# Mutating a minibinder against acyl carrier protein

A serine at the start of a helix marks this site on a bacterial acyl carrier protein. Beyond it runs a strip of small and branched hydrophobic side chains, bordered by glutamates and aspartates.

Target sequence: MSQSVAERVSRVVCEVLKVKAEAVRPGARFGADLGAESIQSVELVAAFEEEFDLDMDEDEALSVQTVGDAVRYIEDCIRRQHG

Starting minibinder, 94 residues: MMEELERVRKRAKKVVDEEEEAYKTGKRSKEEIIRIGEEKIGPLAREFKELLERIQEEQKENGGKELPYEIMKLFLRIFQWQNRARKAEREARQ

The predicted pose of the binder on its target:
């Protein structure tokens, strides 16, 4: 049974930021709530690209601030790039 | 530390610009992409990450600023190149 985009995003966030799944709420901000610094923000984007096999625009991807917004952005990217 | 960052940034940018251009113009085979990823991009990524980690830690101790946005984008380009190399490796094994 395949995982949802949200479940896959949560797993990647936990792996990269070393946070518990309970902290990874849709409204959680990567920096303010989950402790991501500049380097980890870059690592997250790269990990999302690899997990979902996507090409993401650097400026757009780095501007995403919450877990929920990341899920929506990735869902949109999948629709545009994978159909 | 700023002098070291500028030296590494310039070297990293030159390498990434050259290899992205070669990739976009079809000048690299999948085997070459894998080799460049292992021999050129990988070591560069480790060196750049280690330097940025030191800078980020120092900035936290001194009332910290985020890393410059252009530095963050360059670092992301390095990771994106590594993703290309890993993808090429997976496809070569099929």
């Amino acid at each position: 049974m395949s995982q949802s985009v949200a479940e896959r995003v949560s797993r990647v966030v936990c792996e990269v930021l070393k946070v518990k799944a309970e902290a990874v709420r849709p409204g959680a901000r990567f920096g303010a709530d989950l402790g991501a610094e500049s380097i980890q923000s870059v690592e997250l984007v790269a990990a999302f690209e690899e997990e979902f096999d996507l090409d993401m625009d650097e400026d757009e991807a780095l501007s995403v601030q919450t877990v929920g917004d990341a899920v929506r952005y990735i869902e949109d990217c999948i629709r545009r790039q994978h159909g | 530390m700023m002098e070291e960052l500028e030296r590494v940034r310039k070297r990293a940018k030159k390498v990434v610009d050259e290899e992205e251009e070669a990739y976009k113009t079809g000048k690299r085979s999948k085997e070459e992409i894998i080799r460049i990823g292992e021999e050129k991009i990988g070591p560069l990524a480790r060196e750049f990450k280690e330097l940025l980690e030191r800078i980020q830690e120092e900035q936290k101790e001194n009332g910290g600023k985020e890393l410059p946005y252009e530095i963050m984008k360059l670092f992301l380009r390095i990771f994106q190149w590594q993703n290309r190399a890993r993808k090429a490796e997976r496809e070569a094994r099929q």

The binder's helix 2 and the following loop meet the target's Glu37, Ser38 and Ile39, while its helix 3 lies along the target's Val42, Val45 and Ala46. All structures and binding effects here come from computation, not experiment. Each design is compared with the current lead, initially the starting sequence.

## E66L/R86E

E66L/R86E is predicted to impair binding. The binder's Arg86, on helix 3, forms a salt bridge with the target's Glu50, and glutamate turns that attraction into a likely repulsion. Loop position 66 only grazes the target's Ser38 with either side chain, so the charge reversal is the more probable cause.

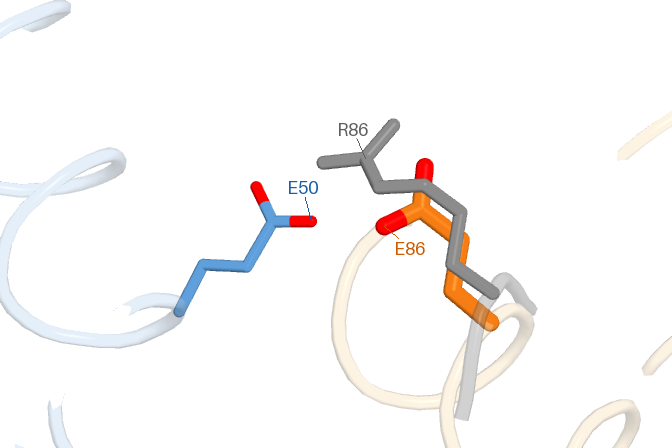
R86E beside Glu50, with the old side chain in gray, the new one in orange and the target in blue. Dashes in these pictures mark polar contacts in a single prediction; the discussion ignores those that don't recur across predictions.

## L52I/L67I/Y69R

This combination is also predicted to impair binding. Ile52 on helix 2 still touches the target's Ile39, but loop residue 67 loses its contacts with Ser38 and Ile39, including a backbone hydrogen bond. On helix 3, Arg69 hydrogen-bonds to the target's Asp59 backbone and Ser63 but gives up tyrosine's contact with Leu62. The new polar contacts apparently do not repay the losses.

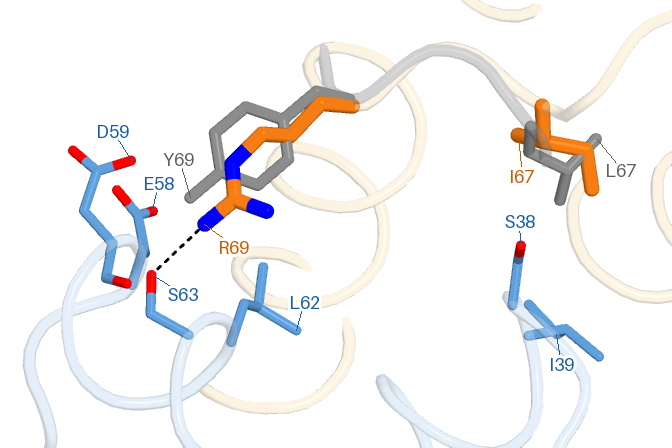
Y69R and L67I with the target's Ser38, Ile39, Asp59, Leu62 and Ser63.

## Q56K/E66H/K73R

With Q56K/E66H/K73R, the mutations are predicted to impair binding. Gln56 on helix 2 hydrogen-bonds to the target's Glu37 and the backbone of Ser38 and Ile39. Lysine replaces this network with a Glu37 salt bridge, while the binder's Lys60 loses its own. His66 remains peripheral, and Arg73 on helix 3 keeps the bridge to the target's Asp59 but leaves Glu58. Opposite charge seems a poor substitute for well-placed hydrogen bonds.

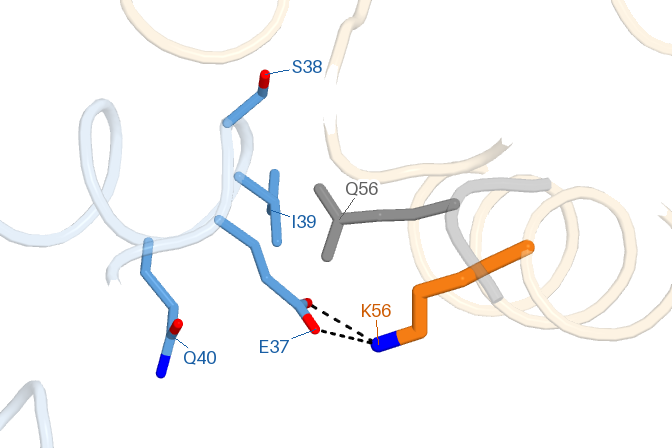
Q56K near the target's Glu37, Ser38 and Ile39.

## L52I/E66I/L67F

L52I/E66I/L67F is predicted to impair binding. Contacts change little at positions 52 and 66, but Phe67 only brushes the target's Ser38, losing leucine's backbone hydrogen bond and its hold on Ile39. The binder's Gln56 also loses its bond to Glu37, suggesting that this whole corner loosens.

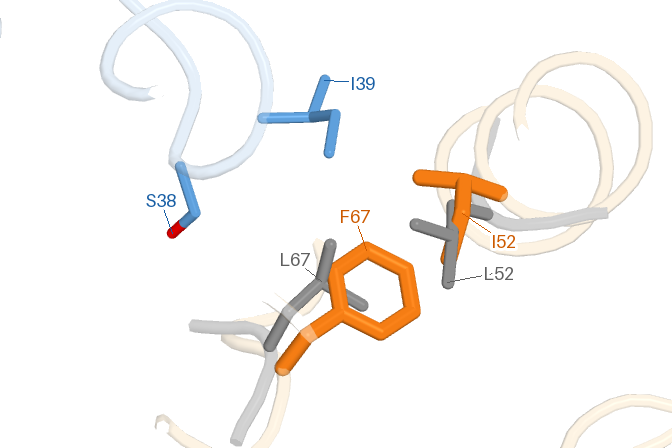
L67F and L52I beside the target's Ser38 and Ile39.

## Q59L/E61R

Q59L/E61R is predicted to improve binding and becomes the current lead. Neither helix 2 position has a lasting target contact before or after, and the binder's Glu57 now sits near the like-charged Glu37 of the target, so contacts do not explain the gain. Swapping glutamate for arginine may suit an acidic partner at long range.

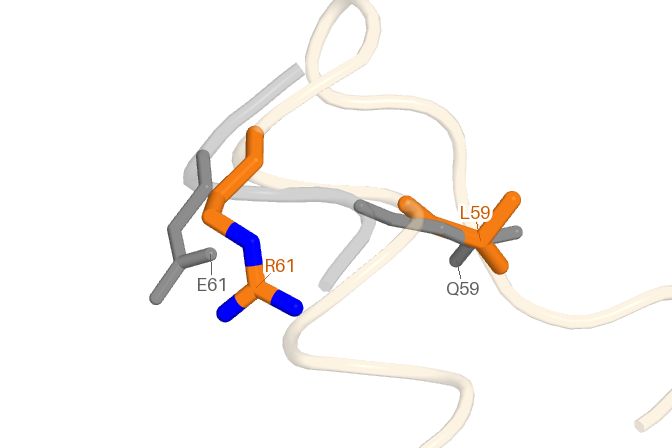
Q59L and E61R, with no target residue close enough to be drawn.

## K49H/Q56N/L76H

These mutations are predicted to impair binding. On helix 2, His49 reduces a salt bridge with the target's Glu43 to a hydrogen bond, and the shorter Asn56 no longer bonds to the target backbone. Leu76 on helix 3 covers the target's Val42, Val45, Ala46 and Leu62. Histidine keeps only Val45 of these and bonds to Glu49, probably a poor trade on a hydrophobic surface.

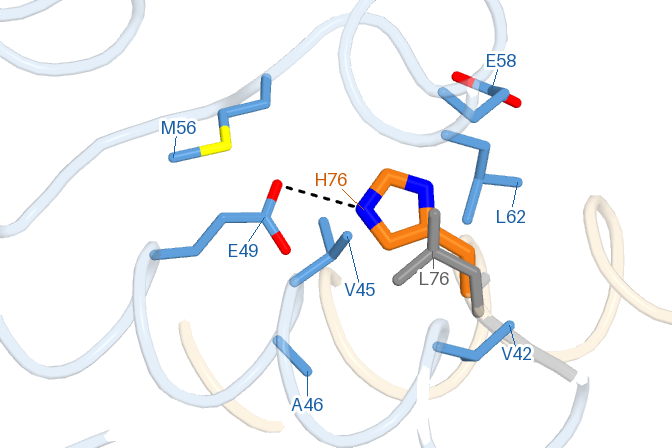
L76H among the target's Val42, Val45, Ala46, Glu49 and Leu62.

## K49S/L67R

K49S/L67R is predicted to impair binding severely. The binder cannot be placed reliably, so its new contacts are unknown. Serine cannot reproduce Lys49's salt bridge with the target's Glu43, and arginine brings a charge to where Leu67 meets Ile39. Either could contribute.

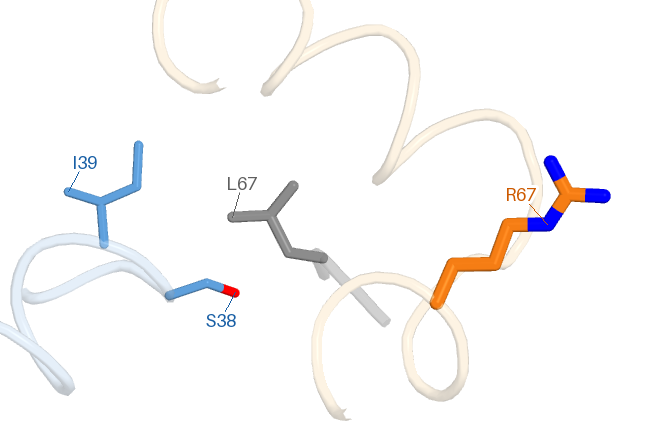
L67R laid onto the earlier design's pose, near the target's Ser38 and Ile39.

## L67F/F79L/N83M

L67F/F79L/N83M is predicted to leave binding about unchanged, and the current lead stays. This time Phe67 rests against the target's Ser38 and Ile39, though without the backbone hydrogen bond. On helix 3, Leu79 covers the target's Val42, Glu43 and Ala46 as phenylalanine does, and Met83 exchanges a hydrogen bond to the Ala46 backbone for contact with Glu49. Position 79 appears not to need a ring.

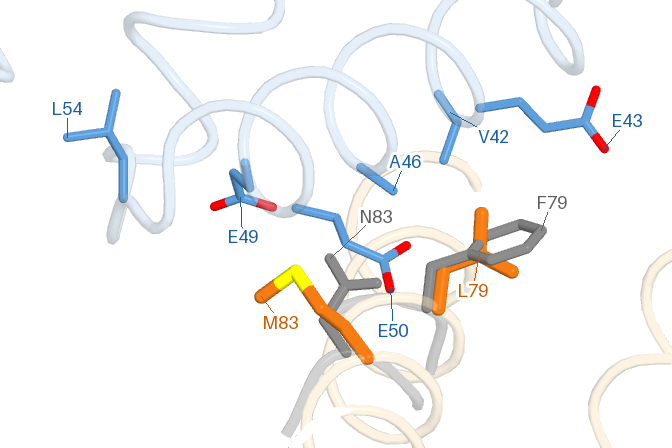
F79L and N83M along the target's Val42, Glu43, Ala46, Glu49 and Glu50.

## Q56L/L76F

This pair is predicted to impair binding sharply. Leu56 touches the target's Ile39, but its side chain cannot make glutamine's hydrogen bonds. Phe76 reaches the target's Glu49 while losing Ala46 and Leu62. Both mutations are hydrophobic, which suggests that shape and polar pairing matter more here than added greasy surface.

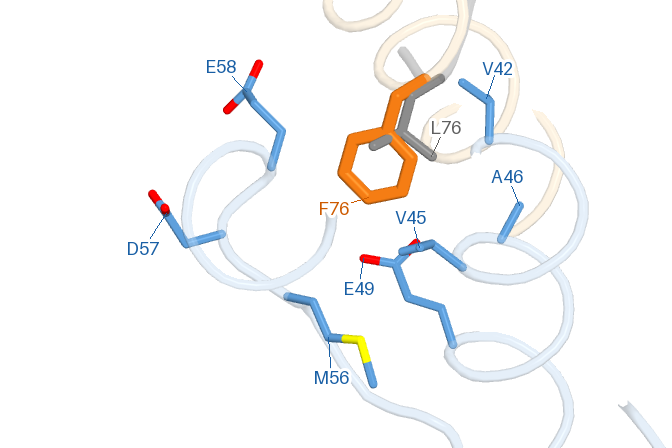
L76F against the target's Val42, Val45, Ala46, Glu49 and Glu58.

## L52W/N83R

L52W/N83R is predicted to impair binding. Trp52 spreads from the target's Ile39 to Val42 and Glu43, and Arg83 leaves the Ala46 backbone for salt bridges with Asp53 and Asp55. Meanwhile, the binder's Lys49 and Gln56 lose their bonds to the target's Glu43 and Glu37, respectively. The larger side chains may win their contacts by displacing helix 2.

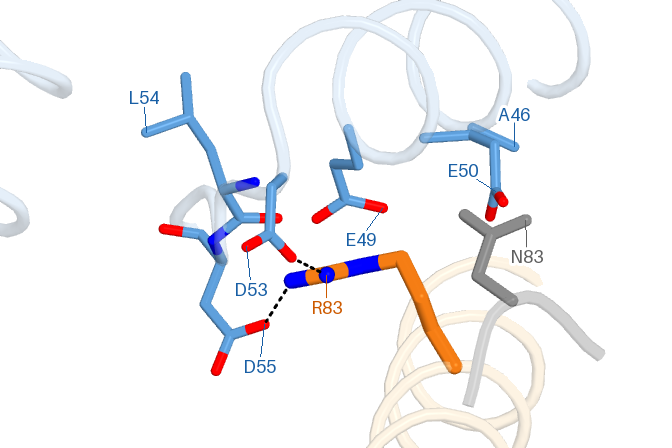
N83R with the target's Ala46, Glu50, Asp53, Leu54 and Asp55.

## S29E/E53D/Q56E

The three acidic mutations S29E/E53D/Q56E are predicted to impair binding. Loop position 29 stays clear of the target, and Asp53 on the binder's helix 2 nearly loses touch with the target's Ile39. Glu56 still bonds to the Ser38 backbone but faces Glu37 with the same charge. Glutamine's shape is evidently not enough without its hydrogen-donating amide.

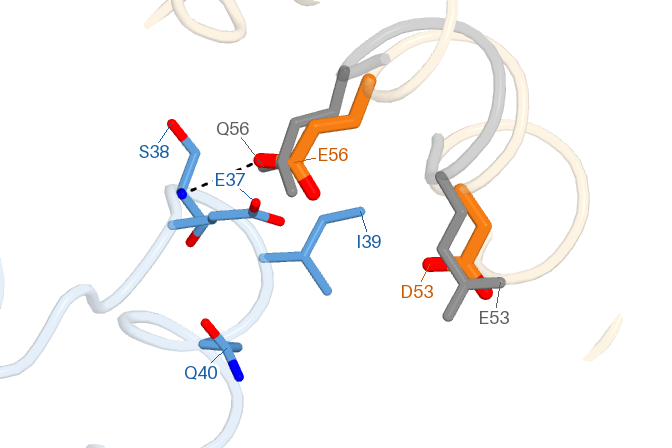
Q56E and E53D near the target's Glu37, Ser38 and Ile39.

## E66F/L67S

E66F/L67S is predicted to impair binding greatly, leaving no dependable model of the complex. In the current lead, both loop residues hydrogen-bond to the target's Ser38, and Leu67 also covers Ile39. Phenylalanine lacks Glu66's polar group and serine lacks leucine's bulk, so the loop plausibly loses its anchorage.

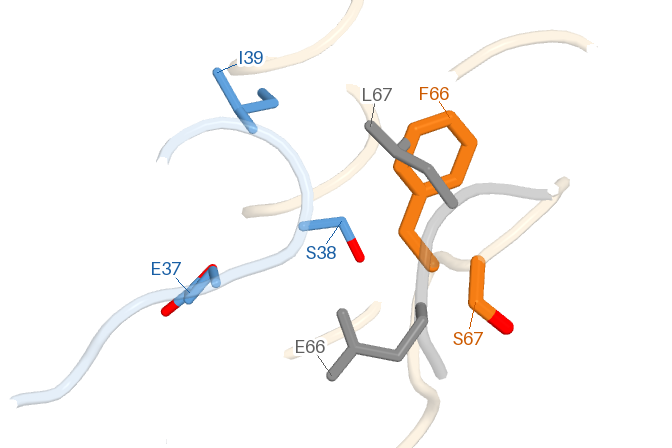
L67S and E66F at the target's Glu37, Ser38 and Ile39.

## Y69F/M72L/K73Y

This helix 3 set is predicted to impair binding. Without tyrosine's hydroxyl, Phe69 loses the hydrogen bond to the target's Asp59 and its contact with Leu62. Tyr73 offers Asp59 a hydrogen bond in place of a salt bridge. Leu72 keeps methionine's contacts with the target's Ser38 and Val42, although the binder's Leu67 lets go of Ser38. Weaker pairing with Asp59 is one likely cost.

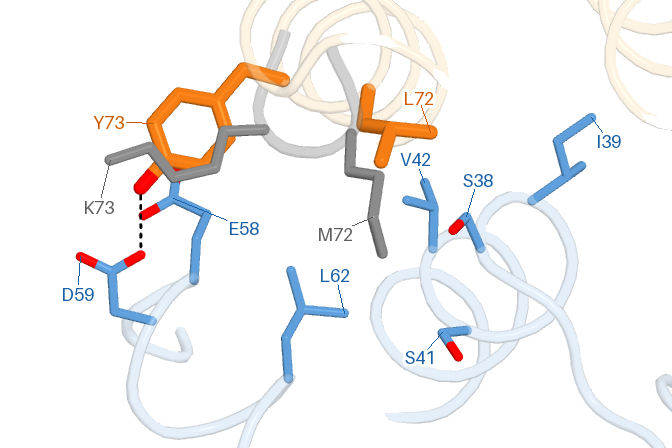
M72L and K73Y with the target's Ser38, Val42, Glu58 and Asp59.

## K60L/L76M/R86H

K60L/L76M/R86H is predicted to impair binding by a wide margin. Leu60 on helix 2 and His86 on helix 3 stay beside the target's Glu37 and Glu50, respectively, but lose their salt bridges. Met76 no longer touches the target's Val42 or Ala46. Losses at the center and both ends of the interface probably add up.

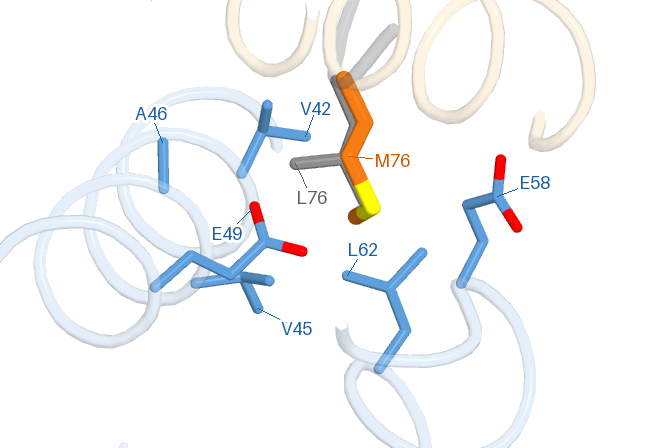
L76M over the target's Val42, Val45, Ala46, Glu58 and Leu62.

## Q56M/K73V/Q80E

Q56M/K73V/Q80E is predicted to impair binding. Met56 touches the target's Ile39 without any hydrogen bonds, and Val73 gives up the salt bridge to Asp59. On helix 3, Gln80 hydrogen-bonds to the target's Glu49, whereas glutamate puts negative charge near both Glu49 and Glu58. Each change removes a partner for an acidic group, which may explain the result.

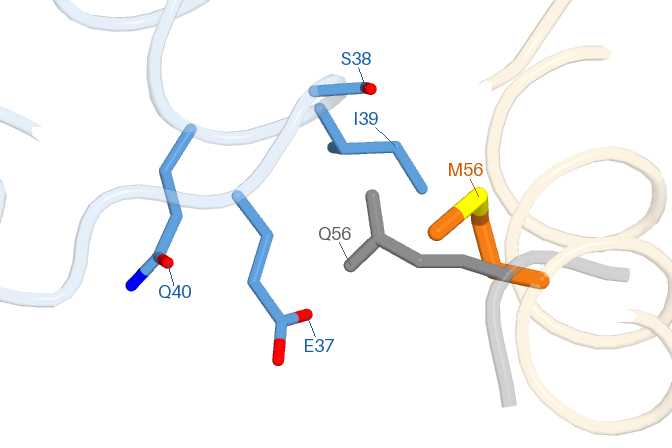
Q56M beside the target's Glu37, Ser38 and Ile39.

## Q56R/L67F

Together, Q56R/L67F is predicted to impair binding. Arg56 forms a salt bridge with the target's Glu37 but loses glutamine's bonds to the backbone, and Phe67 touches only Ile39. Neither residue now holds the target's Ser38, which again suggests that a salt bridge cannot replace this network.

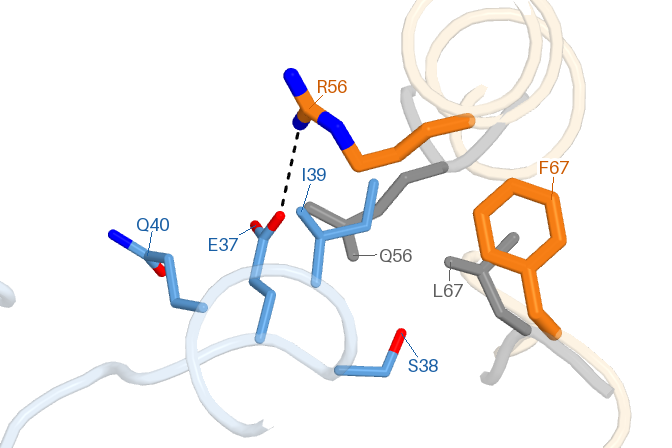
Q56R and L67F around the target's Glu37, Ser38 and Ile39.

## K60E/M72R

K60E/M72R is predicted to have little effect on binding and is not carried forward. Glu60 trades the salt bridge with the target's Glu37 for a like-charge pairing, while Arg72 maintains contact with Ser38 and Val42, presumably through its long aliphatic stem. Either the Lys60 bridge matters little or other changes offset its loss.

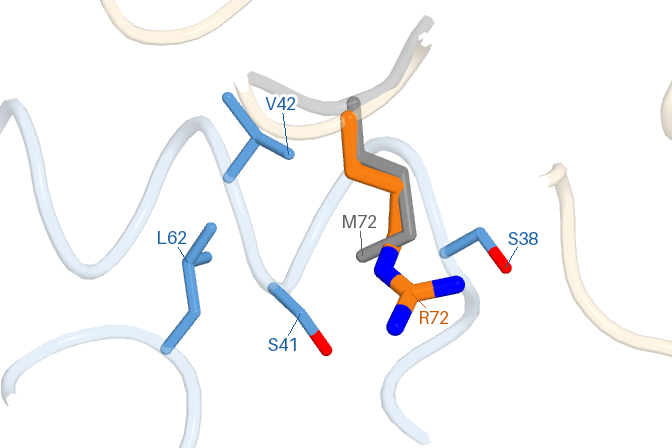
M72R near the target's Ser38, Val42 and Leu62.

## G64L/F75L/F79L

G64L/F75L/F79L is predicted to improve binding greatly and becomes the current lead. On helix 3, Phe75 touches only the target's Val42, whereas leucine also reaches Ile39. Leu79 keeps the contacts with Val42, Glu43 and Ala46, and loop position 64 has no lasting target contact with either residue. The smaller side chains may fit the target helix more snugly, but no design separates the mutations.

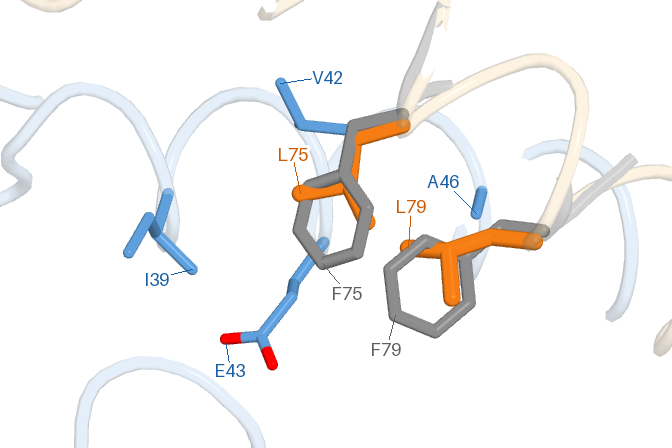
F79L and F75L against the target's Ile39, Val42, Glu43 and Ala46.

## Q59L/E61R/G64L/F75L/F79L

The best design carries these five mutations. It is predicted to bind far better than the start, with a confidently modelled interface.

Final sequence: MMEELERVRKRAKKVVDEEEEAYKTGKRSKEEIIRIGEEKIGPLAREFKELLERIQEELKRNGLKELPYEIMKLLLRILQWQNRARKAEREARQ

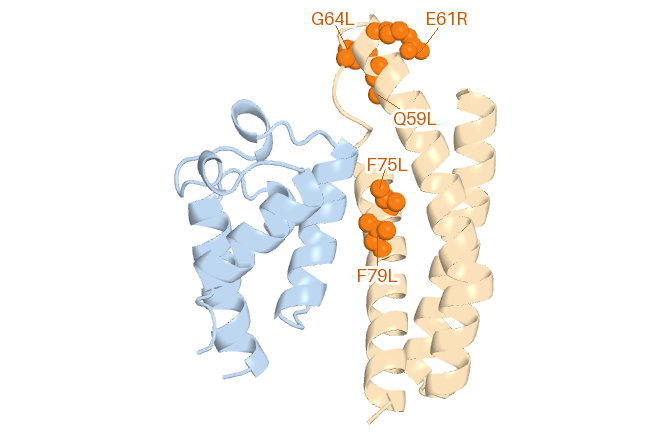
The final complex, with the target in pale blue, the binder in pale orange and the mutated side chains as orange spheres.

## What the predictions favor

Mutations always come in groups, so preferences at single positions are inferences. Over the target's Ile39, Val42, Val45 and Ala46, the predictions favor leucine at binder positions 52, 75, 76 and 79. Leu76 is central: every design replacing it fares worse and loses that position's contact with Ala46.

At the target's Glu37, Ser38 and Ile39, they favor the binder's Gln56, whose neutral amide bonds to both side chain and backbone. No replacement appears in a design that matches its lead. Binder position 67 needs a sizeable hydrophobic residue, preferably leucine, with phenylalanine tolerated in only one combination.

Around the acidic rim, they favor positive charges and hydrogen-bond donors: the binder's Lys49 for the target's Glu43, Tyr69 and Lys73 for Asp59, Gln80 for Glu49, and Arg86 for Glu50. Binder positions 60, 72 and 83 look more flexible.

The changes to avoid are acids at binder positions 56, 80 and 86, polar or charged residues at 67, and larger rings at 52 or 76. New salt bridges that come at the expense of existing packing or backbone hydrogen bonds are not predicted to improve binding.